# Nanobody substitutions against a Sphingobacterium glutaredoxin family protein

The target was a glutaredoxin family protein from Sphingobacterium, possibly a single domain of it: MARIIKFEKNDCVPCAQVSAYLDNKGVSYETVNPFDEPELAVKFKVRTVPTVIVLEGEEVKHRVIGFKPQELDEAISQ

The starting nanobody, numbered sequentially along the chain: QVQLQESGGGLVQAGGSLRLSCTASGRTLSNYIVGWFRQAPGKDREFVAAIIVRAGVSDNAGSVKGRFTISRDNAKNTVYLQMNSLKPEDTAVYYCAATSDFSYDRSEYYHYWGQGTQVTVSS

Structure prediction before any mutation:
């Protein structure tokens, strides 16, 4: 089962765009603010928001930086 | 308004060490990411290291990994860059900068900048 994490912060327009896109697709995901979880952001090499990480176990299967619908589609397609 | 002042630059032989300081006034750095950038003559400004000040969590550019360490002293409102095993290619003006955006390896997201301190590494 893939684990989907969206790194985001408040007052971030492209973060909201990613959320709306994933919500419209009916995708379940975790949200992480990297200021609250900076060690997690560094662990997954997240240096900017929004970034969507798709994990299979401990392995990063997909990484989508910014609001990129085509890349998001690939990341969530299992 | 955050005002940043770098210090600690100078001339050092290859293999040597320097510690740079970035001291803030006006506001505490606790809510910022502080980054170090460097610019050699004729080159673009490049990311060196950053620290998420509240948590003390840091990240380095690959070219300096294992040689440079970024740290903080919240009581002094200061961020340090410890530079070890210096090479001639580390020669540059080093800038500290602060941002509240989470895009810390890109200079365009930093709003407050110091004046820079020269580091020269001789062979």
């Amino acid at each position: 089962m893939a684990r989907i994490i969206k790194f985001e912060k408040n007052d971030c327009v492209p973060c909201a765009q990613v959320s709306a896109y994933l919500d419209n697709k009916g995708v379940s995901y975790e949200t992480v603010n990297p200021f609250d979880e900076p060690e997690l952001a560094v662990k997954f090499k997240v240096r900017t928001v929004p970034t969507v990480i798709v994990l299979e176990g401990e392995e990063v299967k997909h990484r989508v930086i910014g609001f990129k619908p085509q890349e998001l589609d690939e990341a969530i397609s299992q | 308004q955050v005002q940043l002042q770098e210090s600690g630059g100078g001339l050092v032989q290859a293999g040597g060490s320097l510690r740079l300081s970035c001291t803030a006034s006006g506001r505490t750095l606790s809510n910022y990411i502080v980054g170090w950038f460097r610019q050699a003559p004729g080159k673009d400004r490049e990311f060196v290291a950053a620290i998420i000040v509240r948590a003390g969590v840091s990240d380095n550019a690959g070219s300096v990994k294992g040689r440079f360490t970024i740290s903080r002293d919240n009581a002094k409102n200061t961020v340090y860059l410890q530079m070890n095993s210096l090479k001639p290619e580390d020669t540059a003006v080093y800038y500290c900068a602060a941002t509240s955006d989470f895009s810390y390896d890109r200079s365009e997201y930093y709003h407050y900048w110091g004046q820079g301190t020269q580091v020269t590494v001789s062979s």

None of these binders was made or tested; all structures and binding effects are computed.

## R54I and F102Q

Pairing R54I in CDR2 with F102Q in CDR3 sharply reduced predicted binding. R54 had hydrogen-bonded to the target's F35 backbone and formed a salt bridge with D36, while F102 lay against target P34, F35, A41, R47, T48 and V49. The mutant had no reliable placement, and either the lost charge or the lost ring could have been responsible.

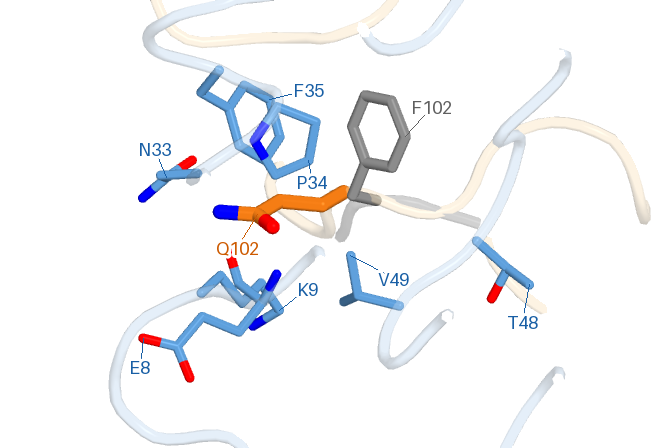
F102Q overlaid on the earlier pose, with the old side chain gray, the new one orange, and target residues including P34, F35 and V49 blue. Dashes in these pictures mark polar contacts in a single prediction; the text goes by what most predictions agree on, which may be fewer bonds.

## T99I and D105G

Predicted binding improved with T99I and D105G, both in CDR3, and this mutant became the incumbent. Position 99 made no lasting target contact before or after. Glycine gave up D105's salt bridge and only grazed target R47, while binder D101 gained contact with target K9. The loop may have settled differently, but neither substitution can be credited alone.

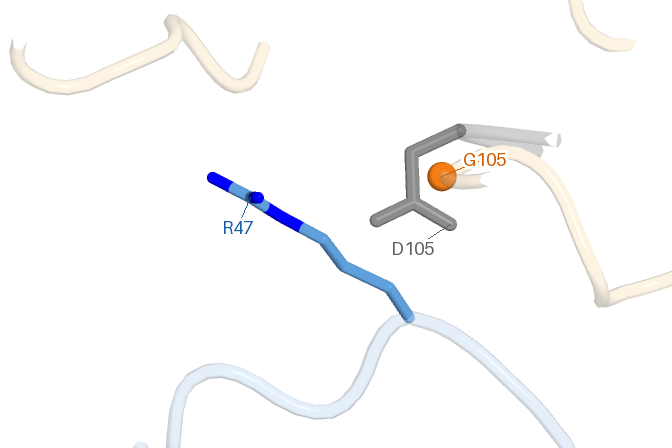
D105G beside target R47.

## Y104V

Y104V, in CDR3, greatly reduced predicted binding. The tyrosine had rested against target R47, with a hydrogen bond joining their backbones. Valine is short and branched, so it probably could not cover the long arginine as the ring had.

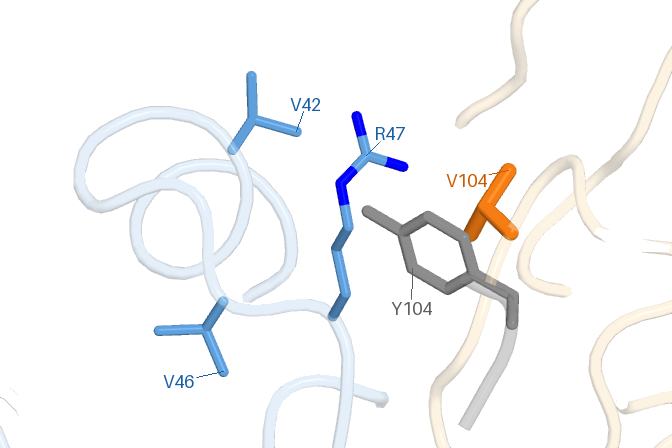
Y104V with target V42, V46 and R47.

## G105A

With G105A, predicted binding fell steeply. G105 had only brushed target R47, and the alanine mutant could not be placed with confidence. Simple crowding is an unconvincing explanation, since the larger aspartate had fitted here in the starting design.

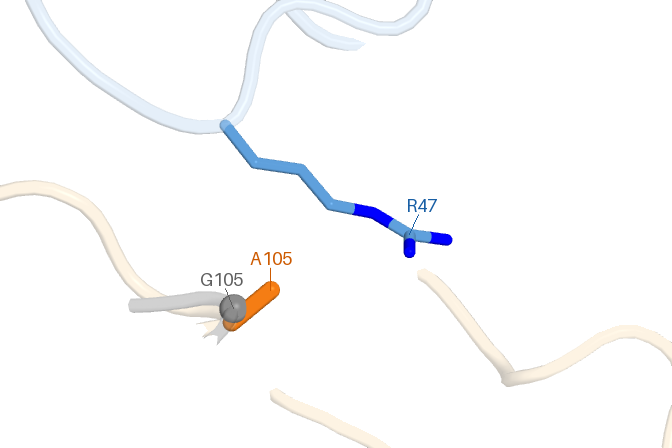
G105A superimposed on the earlier pose, near target R47.

## R54N

A large drop in predicted binding followed R54N. In the incumbent, this CDR2 arginine no longer held any steady contact with the target, so the contacts do not explain why asparagine left the pose uncertain.

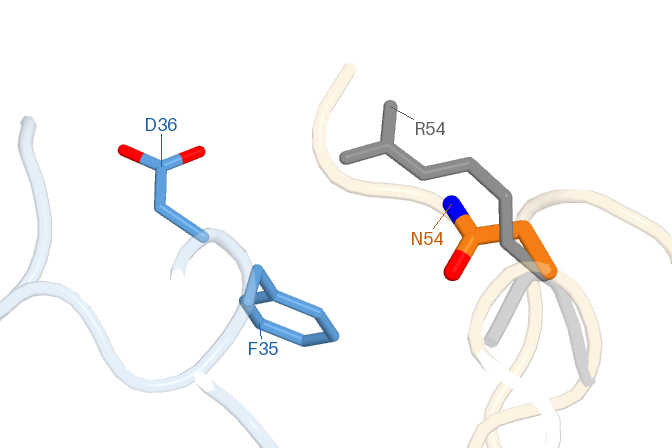
R54N overlaid on the earlier pose, with target F35 and D36.

## V57P

V57P reduced predicted binding severely. This CDR2 valine had nestled against P38, E39 and V42 on a target helix. Proline restricts the backbone and lacks an amide hydrogen, so it may have distorted the segment facing that helix.

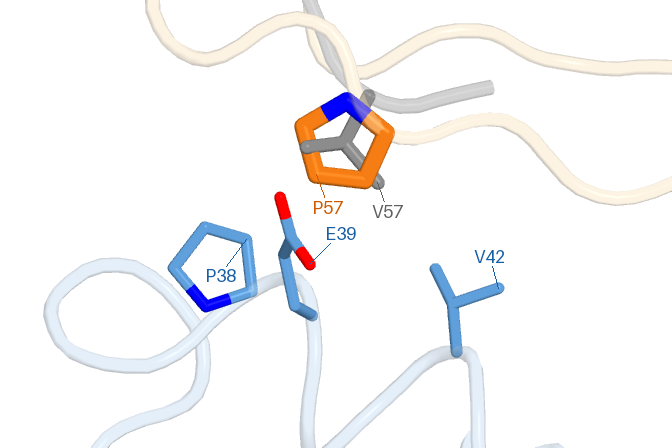
V57P with target P38, E39 and V42.

## S103R

Predicted binding was much reduced by S103R in CDR3. The serine had hydrogen-bonded to target T48. Arginine plausibly brought too much bulk, along with a positive charge close to the target's own R47.

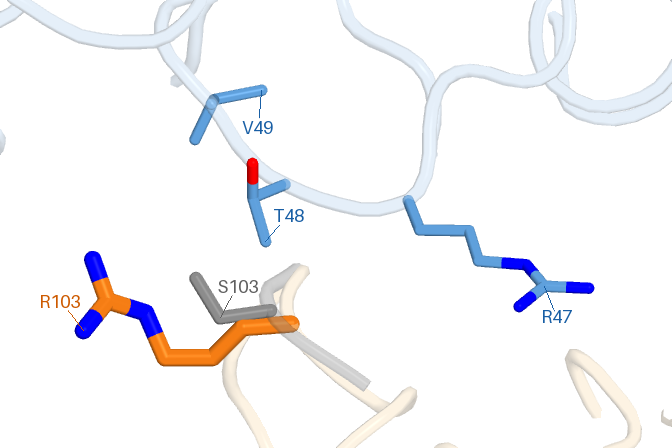
S103R with target R47, T48 and V49.

## F102L

F102L brought a steep loss of predicted binding. Binder F102 had spanned the target from P34 and F35 to V49, bonding backbone to backbone with the latter. Leucine is also hydrophobic, so its failure to give a convincing pose suggested that size or a flat ring mattered too.

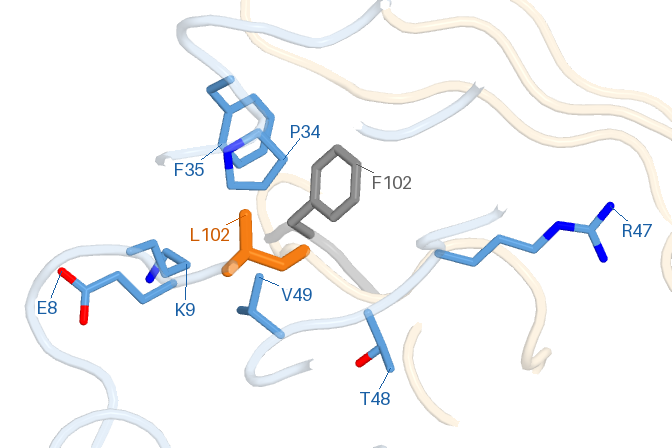
F102L laid onto the earlier pose, with target residues including P34, F35, T48 and V49.

## D101E and G105D

Together, D101E and G105D in CDR3 reduced predicted binding. E101 kept the salt bridge that D101 made with target K9 but lost the close packing. D105 restored contact and a salt bridge with target R47, while binder F102 lost touch with target A41. The extra charge pair apparently did not offset the looser fit, though the two substitutions cannot be separated.

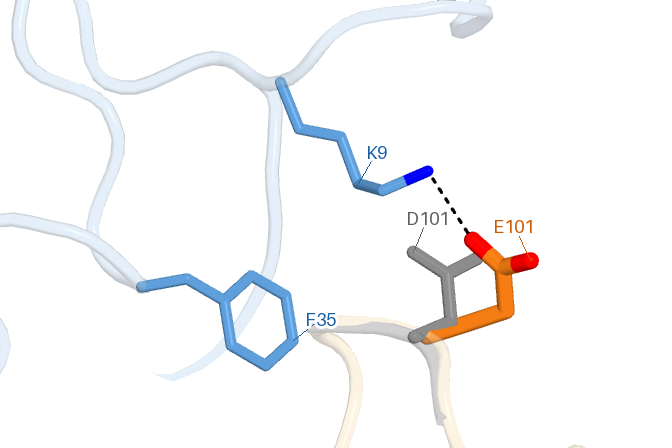
D101E with target K9 and F35.

## F102I and S103W

The combination of F102I and S103W cut predicted binding heavily. It removed both the binder's ring against target P34 and F35 and its hydroxyl beside target T48. No dependable pose emerged, and either substitution might have sufficed to cause that.

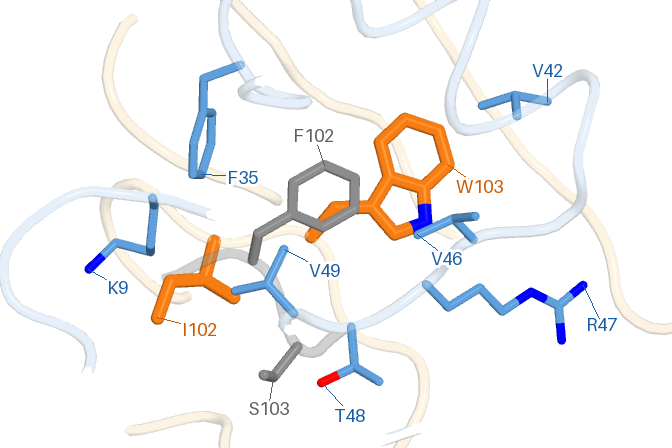
F102I and S103W overlaid on the earlier pose, with target residues including F35, R47, T48 and V49.

## F102V

F102V also left predicted binding greatly reduced. Valine is smaller still than leucine and probably could not bridge the target surface between F35 and V49 that phenylalanine had covered.

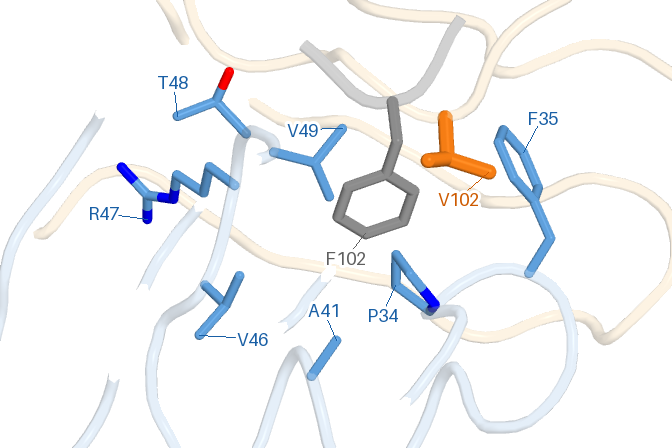
F102V superimposed on the earlier pose, with target residues including P34, F35, A41 and V49.

## Y104Q

Predicted binding dropped sharply with Y104Q. Glutamine could in principle keep the backbone hydrogen bond to target R47, but it offers no broad face for the arginine to lie against, which may be why the complex became uncertain.

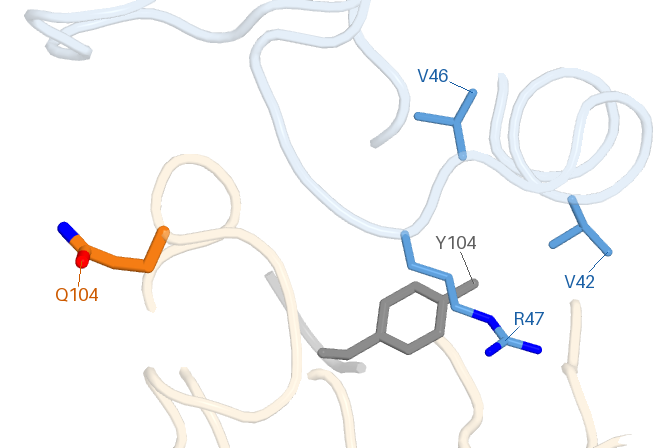
Y104Q laid onto the earlier pose, with target V42, V46 and R47.

## S58T

S58T left predicted binding essentially unchanged, and the incumbent stayed. Serine and threonine at this CDR2 position both just skimmed target V42, so the added methyl group seemed to have little to gain or disturb.

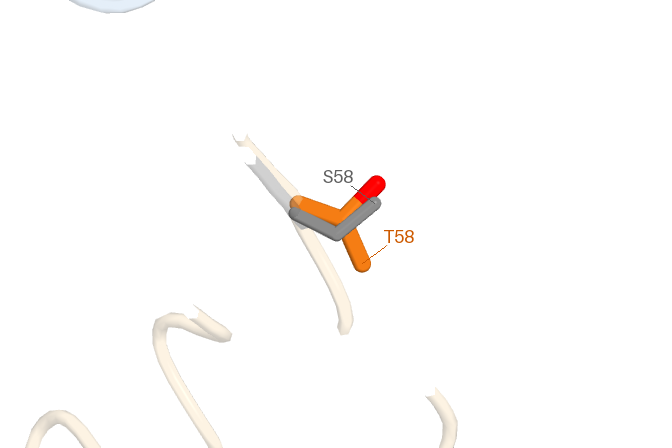
S58T, with no target residue near enough to be drawn.

## R54W and A55F

Introducing R54W and A55F into CDR2 greatly reduced predicted binding. R54 had no stable target contact, whereas A55 sat against target P38. The adjacent large rings may have crowded this edge of the interface, but neither was tried alone.

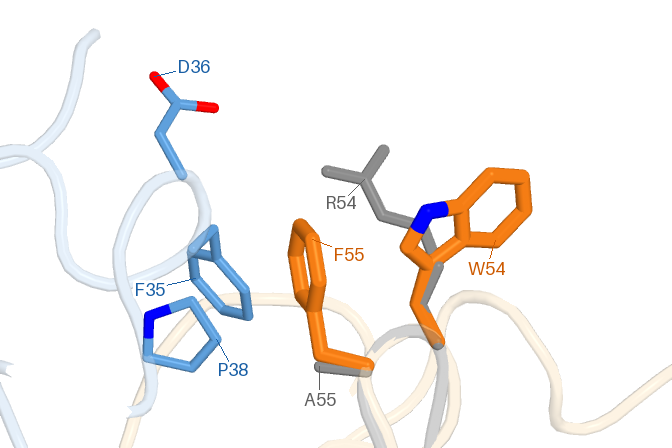
R54W and A55F overlaid on the earlier pose, with target F35, D36 and P38.

## Y104W

For Y104W, the reduction in predicted binding was large. Tryptophan preserved aromatic character, yet the mutant had no trustworthy placement. The fit against target R47 therefore seemed to need tyrosine's particular shape, or perhaps its hydroxyl.

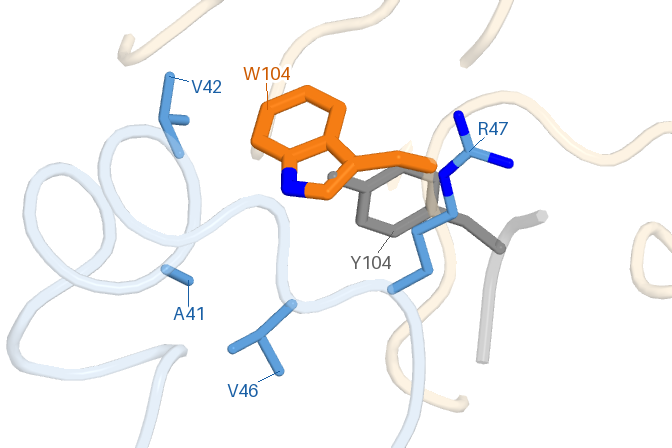
Y104W with target A41, V42, V46 and R47.

## Y104E

Y104E reduced predicted binding drastically. Glutamate might have paired with target R47, but no clear pose formed. As with the other substitutions here, losing tyrosine's fit against the arginine was the likely cause, and opposite charge did not compensate.

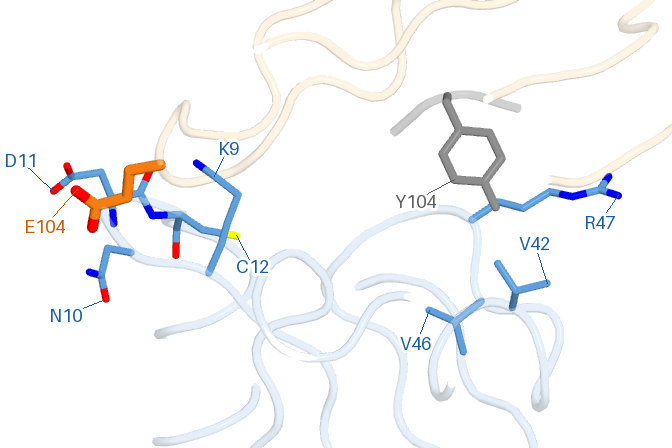
Y104E superimposed on the earlier pose, with target residues including V42, V46 and R47.

## F102W

F102W improved predicted binding and became the incumbent. Tryptophan kept phenylalanine's contacts, including the backbone bond to target V49. It also reached target P38 and hydrogen-bonded to the backbone of V46, presumably through its indole NH. Binder I52 and A55 lost their contacts with P38, but the larger ring's reach and added bond apparently outweighed this.

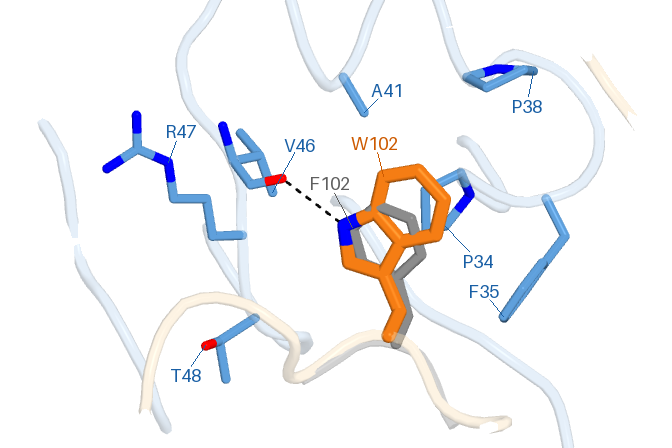
F102W with target residues including P34, F35, P38, V46 and T48.

## The final design

The best design carried T99I, F102W and D105G: QVQLQESGGGLVQAGGSLRLSCTASGRTLSNYIVGWFRQAPGKDREFVAAIIVRAGVSDNAGSVKGRFTISRDNAKNTVYLQMNSLKPEDTAVYYCAAISDWSYGRSEYYHYWGQGTQVTVSS

Its predicted binding was greatly improved over the start, although confidence in the modelled interface was only moderate.

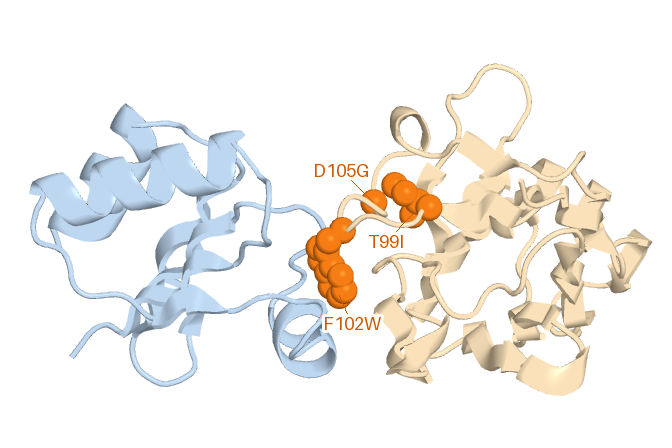
The final complex, with the target pale blue, the binder pale orange, and side chains that differ from the start as orange spheres.

## What this target wants from a binder

Above all, the predictions favored a large aromatic residue at binder position 102, reaching across the target's loop residues P34, F35 and R47 through V49 to helical P38 and A41. Tryptophan did best, and smaller aliphatic side chains fared poorly.

Target R47 was the other focus. In the final model, binder Y104 and framework F47 lay against it, D59 supplied a salt bridge, and the backbones of N60 and Y104 hydrogen-bonded to it. Only tyrosine worked among the residues tried at 104.

Around these, the models favored valine at binder position 57 against the helix and aspartate at 101 beside target K9, while binder I33 met target F35. Glycine at 105, which arrived with I99, was preferred to alanine, and position 58 tolerated threonine.

The predictions argued against proline at 57, bulk at 103, and replacing R54, despite its lack of steady contacts in later models. They also gave no support to pursuing extra salt bridges with target R47 at the expense of close packing.